# A nanobody against a loop surface of serine acetyltransferase

The surface this nanobody covers is a patch of loops on serine acetyltransferase from Bacteroidales. It mixes nonpolar isoleucine, valine and proline side chains with charged lysine, arginine and aspartate.

Target sequence: MVVDYKKFQTWHKKSFLSMFFGLPEFRYLFFYRLRINCLIFRILLKPLQFFNCHNLFIGCSDIGGGLFIEHGFSTIVSCAKMGENCMINQQVTIGWKSIIGDNVKIRTGAFIKDRVVIGNDVIIGAGAVVIRDVPPHSIVVGTPARVIKTRNSESEPWVEVG

Starting nanobody: QVQLVESGGGLVQAGGSLRLSCAASGFTVGIHHMAWFRRAPGKEREFVAAITAYGPTTFYTDSVKGRFTISRDHAKNTVSLQMNSLRPEDTAVYYCAAADRGPYIESEEDAEYWGQGTRVTVSA

The predicted pose of the binder on its target:
């Protein structure tokens, strides 16, 4: 949760209390992290789910630190695993048992099919429909999604594919 | 075209270890999903273990969890199954399976290519 908090604070430049009461997606993630990491909170906080963001659902129990959720409404996260430092916009559907790597940015309205694998350092463009695996260090867009840019590392600039 | 060749099967006593290998060739993509299945005498082929194309993510059936380890050697284009603490119930023909694209392998329907199989016999 501390790494998540720092991601939100860096972006919004607000105090914890300001974000907790002002950002439903931050509040949802805070309670999600408590429920996953503590049995007592899992039991005590379950009723409070009715007072959180009703149209954000995170069904994955294995999500790395540093998750940033921007808006988050109408979003379903049903992956089997998500790595570190990911970002999720609103209206995102992440398919059941999919595997999401580290440093993945999933833009507004993107769809990821069940059981596909998304590599590390990937940007999934707005409205993209991902039905096949995405290699690491890629930007994908479209319906169906295709790689349009790649890079050799996170420190390198993006280069258009062919 | 695509060929999967298993090796390393044999006879071993209960509690022993074996390492199966699967050599893959003929793929147009350099990286792919791989899995091991097994068929015990009189039974249907069942999932044992899988490894995904792009990550180190692995999956195991409950009965082998903690005893079997699937691994990949990208340089040799091989996938191995290290089988420790073998039991007579592990006696089966072990098959290597692969898929180029799409969902990772968790059932027979996900596999696109199959090897011929290697026999493992675990004596009491």
């Amino acid at each position: 949760m501390v790494v998540d908090y720092k991601k939100f604070q860096t972006w919004h430049k607000k105090s914890f209390l300001s974000m907790f009461f002002g950002l439903p997606e931050f509040r949802y993630l805070f309670f999600y992290r408590l429920r996953i990491n503590c049995l007592i909170f899992r039991i005590l906080l379950k009723p409070l789910q009715f007072f959180n963001c009703h149209n954000l659902f995170i069904g994955c129990s294995d999500i790395g630190g540093g998750l940033f959720i921007e808006h988050g409404f109408s979003t379903i996260v049903s992956c089997a695993k998500m790595g570190e430092n990911c970002m999720i916009n609103q209206q995102v559907t992440i398919g059941w048992k999919s595997i999401i790597g580290d440093n993945v940015k999933i833009r507004t309205g993107a769809f990821i099919k069940d059981r596909v694998v998304i590599g590390n350092d990937v940007i999934i463009g707005a409205g993209a429909v991902v039905i096949r695996d995405v290699p690491p260090h890629s930007i994908v867009v479209g319906t169906p999604a295709r790689v349009i840019k790649t890079r050799n590392s996170e420190s390198e600039p993006w280069v258009e594919v062919g | 075209q695509v060929q999967l060749v298993e090796s390393g099967g044999g006879l071993v006593q209960a509690g022993g270890s074996l390492r199966l290998s699967c050599a893959a060739s003929g793929f147009t993509v350099g990286i792919h999903h791989m899995a091991w299945f097994r068929r015990a005498p009189g039974k249907e082929r069942e999932f044992v273990a899988a490894i995904t194309a792009y990550g180190p993510t692995t999956f195991y059936t409950d009965s082998v969890k903690g005893r079997f380890t699937i691994s990949r050697d990208h340089a040799k284009n091989t996938v191995s199954l290290q089988m420790n603490s073998l039991r007579p119930e592990d006696t089966a023909v072990y098959y290597c399976a692969a898929a180029d694209r799409g969902p990772y392998i968790e059932s027979e329907e996900d596999a696109e290519y199959w090897g011929q199989g290697t026999r493992v016999t675990v004596s009491a």

All structures and effects on binding described here are computed, and none has been measured at the bench. Residues are numbered sequentially along each chain, not by an antibody scheme.

At the start, the binder's CDR1 loop offers a hydrogen bond from His33 to target Asp133. In CDR2, Thr52 rests on target Val117, Thr57 and Phe59 on Ile99, and Tyr54 on the stretch from Asp133 to Pro136. CDR3 gathers mainly around target Lys97 and Arg115. Each round compares a variant with the parent, the best design up to that point.

## Round 1: D110Y

D110Y leaves predicted affinity about the same, and the parent stays. In CDR3, Asp110 forms a salt bridge with target Arg115, whereas tyrosine lies against that arginine. Binder Tyr104 also loses a backbone hydrogen bond to Arg115. The new packing may roughly offset the polar losses.

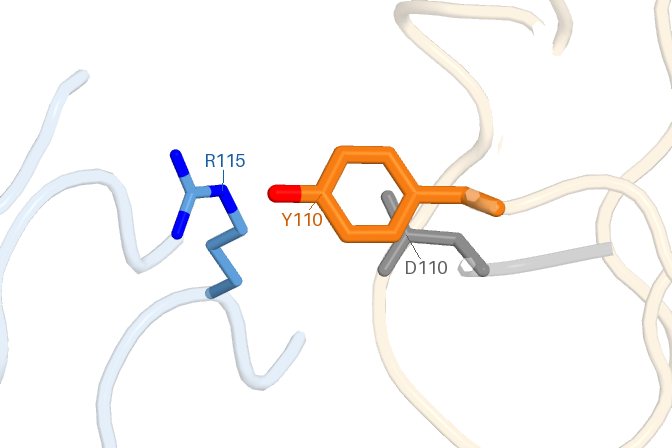
D110Y beside target Arg115, with the old side chain in gray, the new one in orange and the target in blue. Here and below, any dashes link polar atoms that lie close in one sampled model; the description keeps to bonds found in a majority of the models.

## Round 2: H33R

With H33R, the design ranks lower and is set aside. His33 in CDR1 hydrogen-bonds to target Asp133, but arginine cannot be placed reliably. Its charge complements the aspartate, so the difficulty may be its greater length.

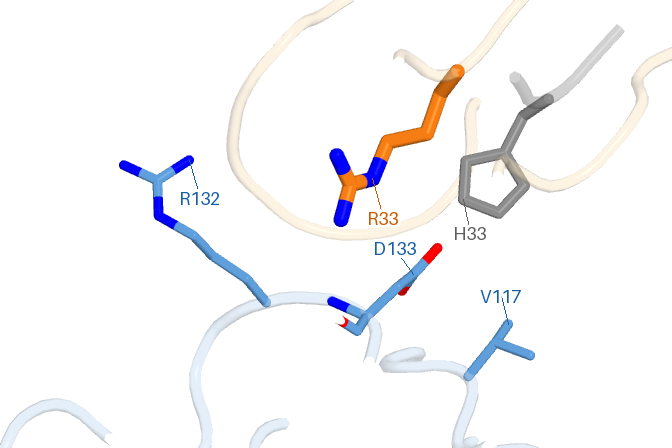
H33R with target Val117, Arg132 and Asp133.

## Round 3: F59E and E106W

The modelled interaction gets weaker with F59E and E106W, and neither is kept. In the parent, Phe59 covers target Ile99, while Glu106 in CDR3 forms salt bridges with target Lys97 and Arg115. Neither replacement has a dependable position. Putting a charge beside isoleucine could be costly, as could removing one from a basic patch.

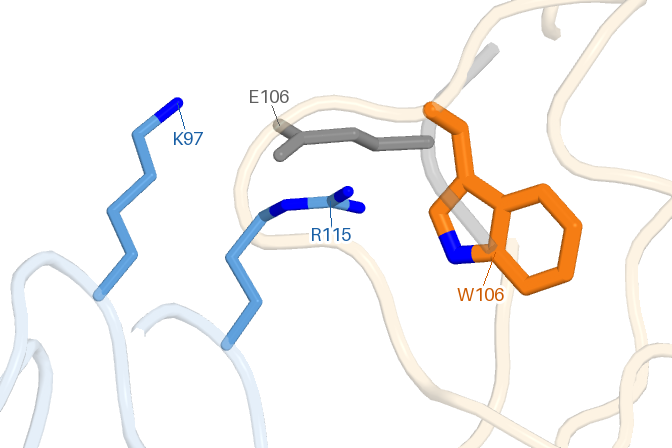
E106W laid onto the parent's pose, with target Lys97 and Arg115.

## Round 4: Y54M

Y54M is expected to give a weaker binder, so tyrosine remains. Its ring lies along target Asp133, Val134, Pro135 and Pro136, whereas the placement of methionine is uncertain. Aromatic rings often sit well against prolines, and a flexible chain is probably a poor substitute.

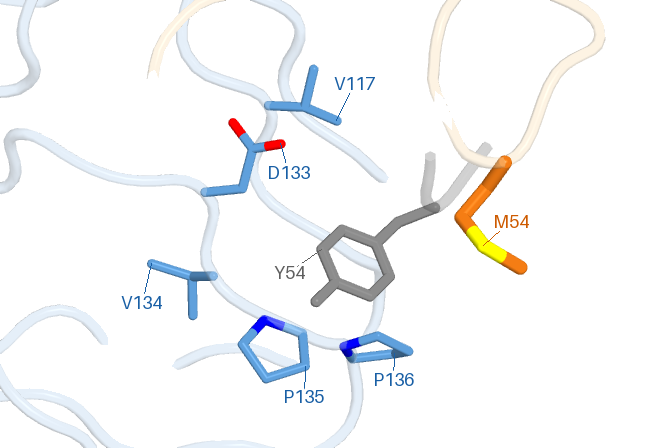
Y54M with target Val117 and Asp133 through Pro136.

## Round 5: E109S

E109S ranks about level with the parent and is not carried forward. Neither glutamate nor serine at this CDR3 position touches the target consistently, which likely explains why the lost charge matters so little.

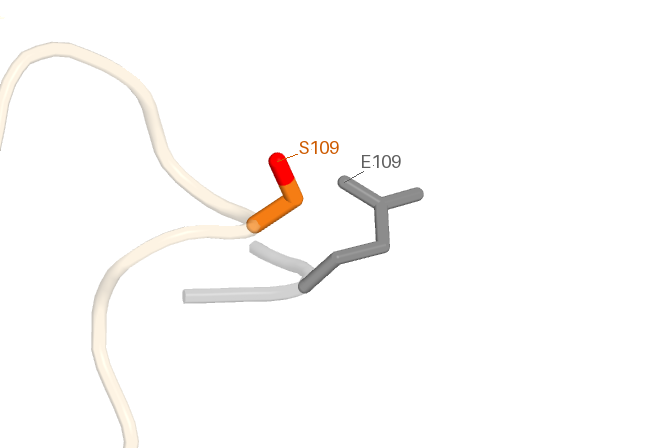
E109S, with no target residue near enough to be drawn.

## Round 6: Y104P

Predicted affinity falls with Y104P, and the change is dropped. Tyr104 in CDR3 nestles against target Lys97, Ile99 and Arg115. It hydrogen-bonds to the Lys97 backbone and, through its own backbone, to Arg115. Proline, whose position is unresolved, lacks both the aromatic ring and a backbone amide hydrogen, and either loss could matter.

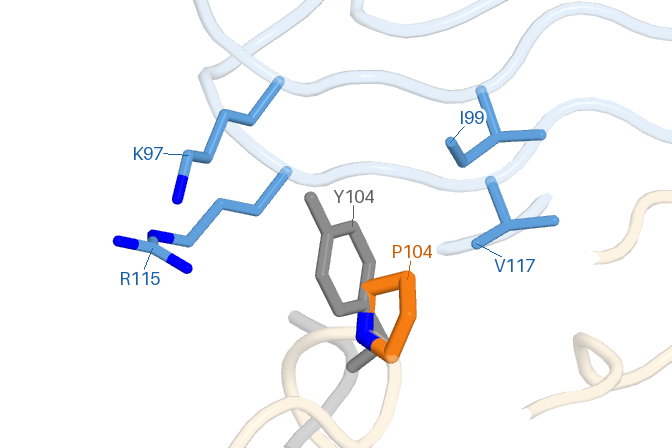
Y104P with target Lys97, Ile99, Arg115 and Val117.

## Round 7: P103S

P103S makes little difference to the modelled interaction, and the parent stands. Proline and serine both lean on target Arg115, suggesting that this CDR3 contact does not require the proline ring.

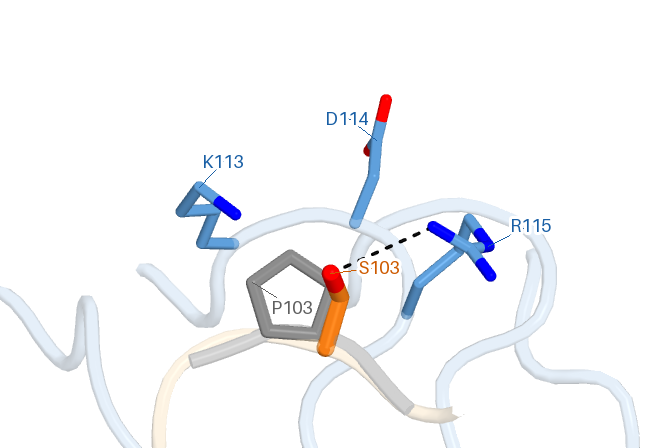
P103S with target Lys113, Asp114 and Arg115.

## Round 8: A53R

With A53R, predicted affinity rises sharply, and the variant becomes the parent. Ala53 in CDR2 only grazes target Asp133, while the longer, positive arginine forms a salt bridge with it, the likely source of the gain. Elsewhere, binder Arg101 no longer sits close to the like charge of target Arg132, which may also help, and binder Tyr104 gives up its packing against target Lys97.

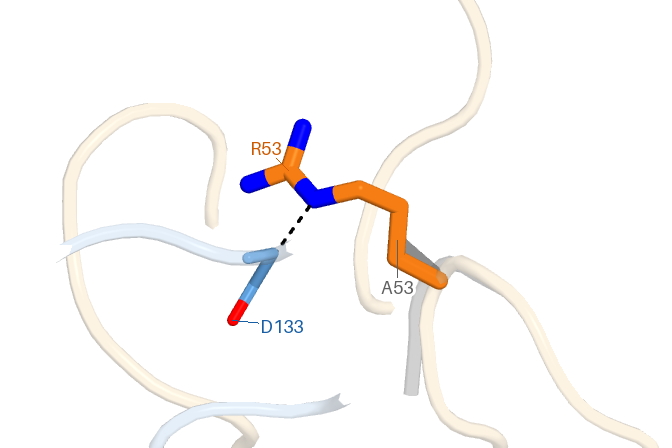
A53R with target Asp133.

## Round 9: Y54F

Y54F is expected to bind about as well as the parent, which keeps its tyrosine. Phenylalanine covers the same target stretch, Asp133 to Pro136. Taken with the methionine variant, this suggests that the ring matters and the hydroxyl adds little.

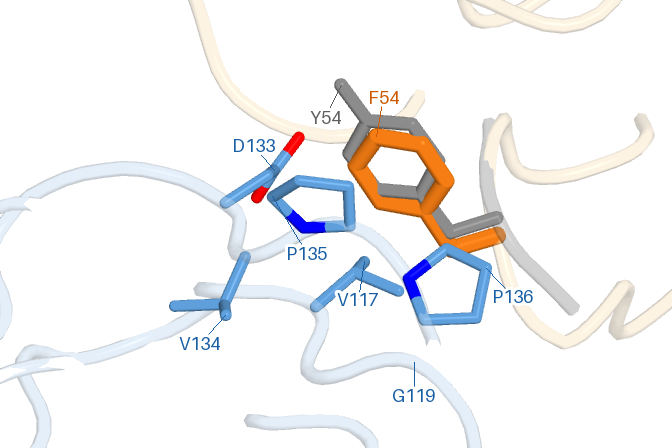
Y54F with target Val117, Gly119 and Asp133 through Pro136.

## Round 10: I31T and T52V

Together, I31T and T52V rank higher, and both enter the parent. Position 31 in CDR1 has no lasting target contact before or after. At position 52, valine replaces threonine's hydroxyl with a methyl group and touches target Ile99 as well as Val117. Binder Tyr54 now also reaches Val117. A better nonpolar match is plausible, although neither change is tested alone.

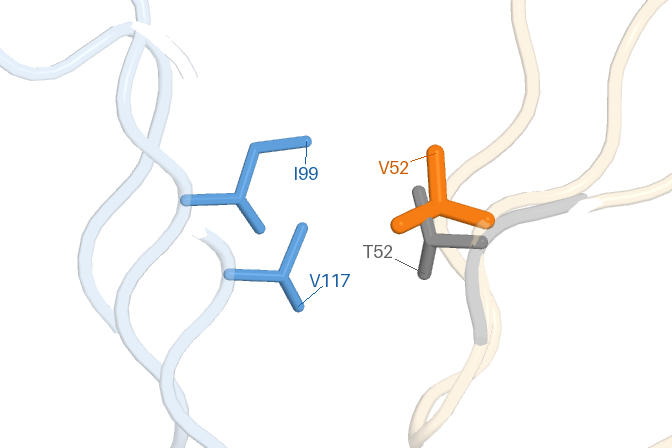
T52V with target Ile99 and Val117.

## Round 11: R53D

R53D weakens the modelled interaction, so arginine stays. Aspartate still touches target Asp133, but the salt bridge gives way to neighbouring negative charges that presumably repel. Binder Val52 also loses contact with target Ile99, as does binder Tyr54 with target Val117.

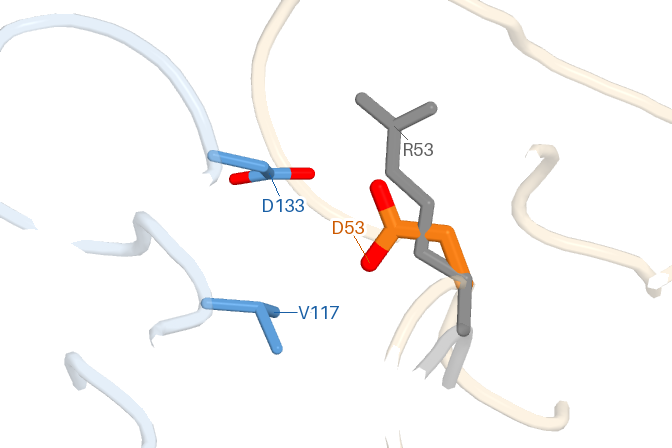
R53D with target Val117 and Asp133.

## Round 12: G102R and Y104S

The variant with G102R and Y104S ranks far lower and is discarded. In the parent's CDR3, Gly102 just brushes target Asp133, while Tyr104 engages target Lys97, Ile99 and Arg115. Neither new residue can be located with confidence. Losing the ring would fit the Y104P result, but replacing flexible glycine with bulky arginine may also disturb the loop.

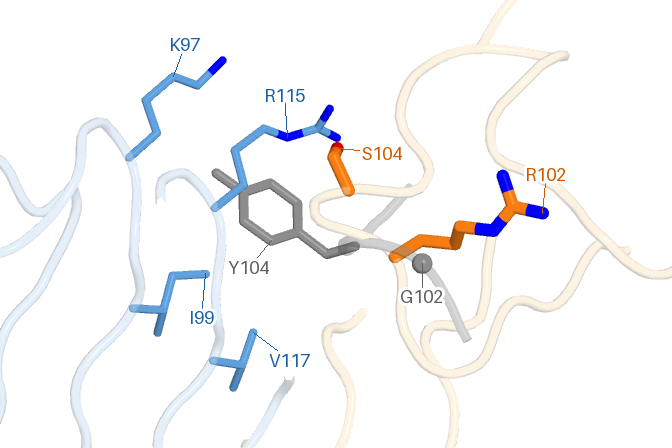
Y104S and G102R laid onto the parent's pose, with target Lys97, Ile99, Arg115 and Val117.

## Round 13: G102K and I105D

Predicted affinity falls when G102K and I105D are combined, and the parent is retained. Lys102 makes no persistent target contact. Where Ile105 only skims target Arg115, Asp105 forms salt bridges with both Arg115 and Lys97, and binder Tyr104 gains contact with target Val117. However, binder Glu106 stops packing against Arg115, and Asp110 loses its bridge to it. The new acid may merely compete with its neighbours, or the loss of glycine may be responsible.

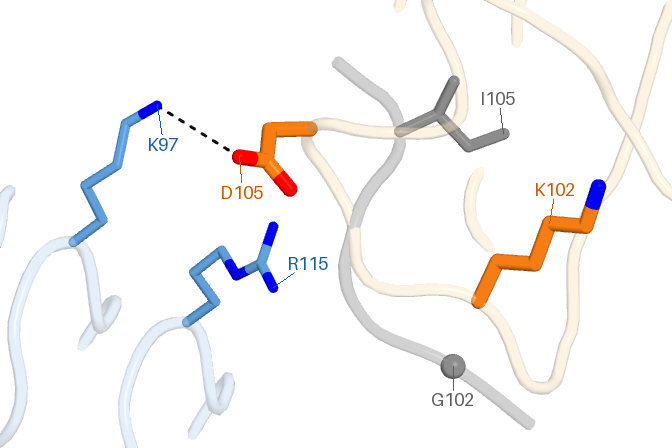
I105D and G102K with target Lys97 and Arg115.

## Round 14: V52F

V52F is expected to make a much weaker binder and is not kept. Valine touches target Ile99 and Val117, whereas phenylalanine touches only Ile99, and binder Thr57 and Phe59 both lose their hold on that residue. The large ring seems to crowd out its CDR2 neighbours.

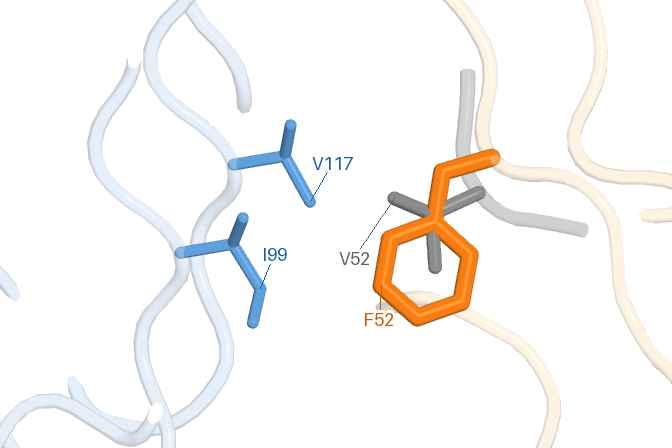
V52F with target Ile99 and Val117.

## Round 15: V52Y

With V52Y, the modelled interaction gets far weaker, so valine remains. Its contacts with target Ile99 and Val117 give way to no clearly defined arrangement. As with phenylalanine, the space is probably too tight for an aromatic ring.

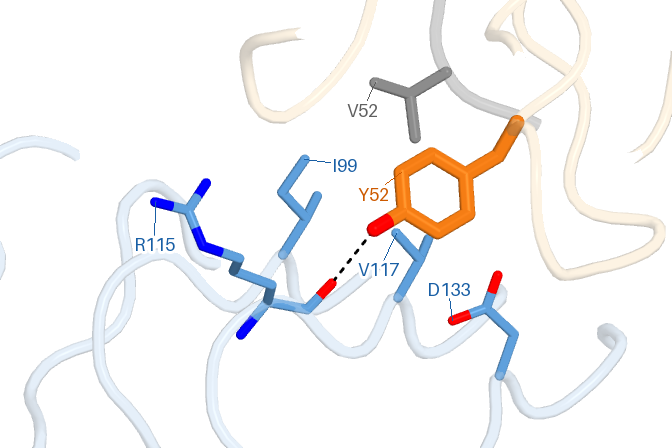
V52Y with target Ile99, Arg115, Val117 and Asp133.

## Round 16: R53W and T57P

Predicted affinity falls steeply with R53W and T57P, and both are dropped. The parent's Arg53 pairs with target Asp133 and its Thr57 rests on target Ile99, but where their replacements sit is unclear. Tryptophan cannot form the salt bridge, and proline may distort CDR2. Their effects cannot be separated here.

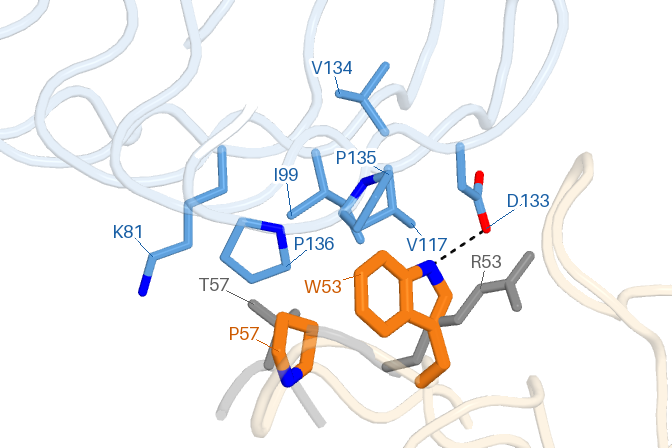
R53W and T57P laid onto the parent's pose, with target residues including Ile99, Val117 and Asp133.

## Round 17: G55L

G55L ranks higher and is carried forward. Gly55 in CDR2 has no regular contact with the target, while leucine reaches target Gly101, Val117 and Gly119. Glycines leave their backbone accessible, and covering this surface appears to outweigh the loss of contact between binder Val52 and target Ile99, and between binder Tyr54 and target Val117.

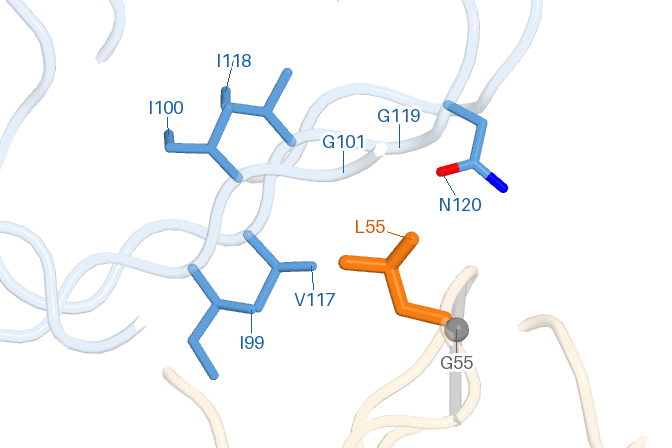
G55L with target Ile99 through Gly101 and Val117 through Asn120.

## The design with I31T, T52V, A53R and G55L

The best design of the series carries these four changes. It ranks far higher than the start, and its interface is predicted with confidence.

Final nanobody: QVQLVESGGGLVQAGGSLRLSCAASGFTVGTHHMAWFRRAPGKEREFVAAIVRYLPTTFYTDSVKGRFTISRDHAKNTVSLQMNSLRPEDTAVYYCAAADRGPYIESEEDAEYWGQGTRVTVSA

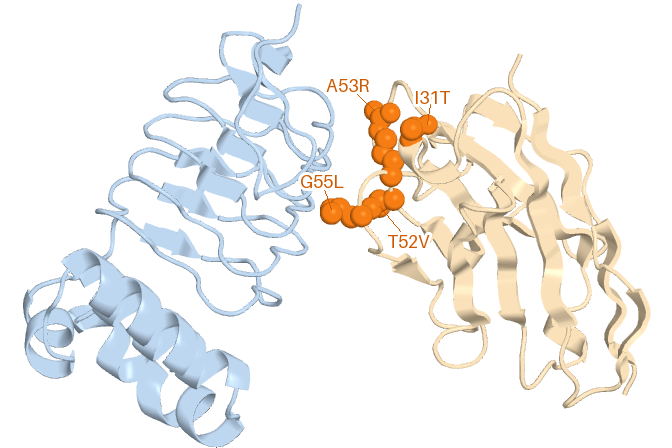
The whole final complex, with the target in pale blue, the binder in pale orange and the side chains that differ from the start as orange spheres.

## What this target wants from a binder

Around target Asp133, the predictions favor histidine at binder position 33 and a long, positive arginine at 53. Placement appears to matter as much as charge, since arginine at 33 ranks lower. An acid at 53 is also best avoided.

Over the nonpolar surface, they favor side chains sized to the available space. That means compact valine, and no aromatic ring, at binder position 52 beside target Val117, and leucine at 55 over target Gly101 and Gly119. Binder position 54 suits tyrosine or phenylalanine against the target's prolines, while Thr57 and Phe59 cover target Ile99.

At target Lys97 and Arg115, the predictions favor keeping binder Tyr104 with acidic Glu106 nearby, and leaving Gly102 small, although the evidence for positions 57, 59, 102 and 106 comes only from paired changes. Binder positions 103, 109 and 110 tolerate the substitutions tried. Throughout, a new contact has to be weighed against those it displaces, and the predictions favor additions that leave most of the surrounding interface intact.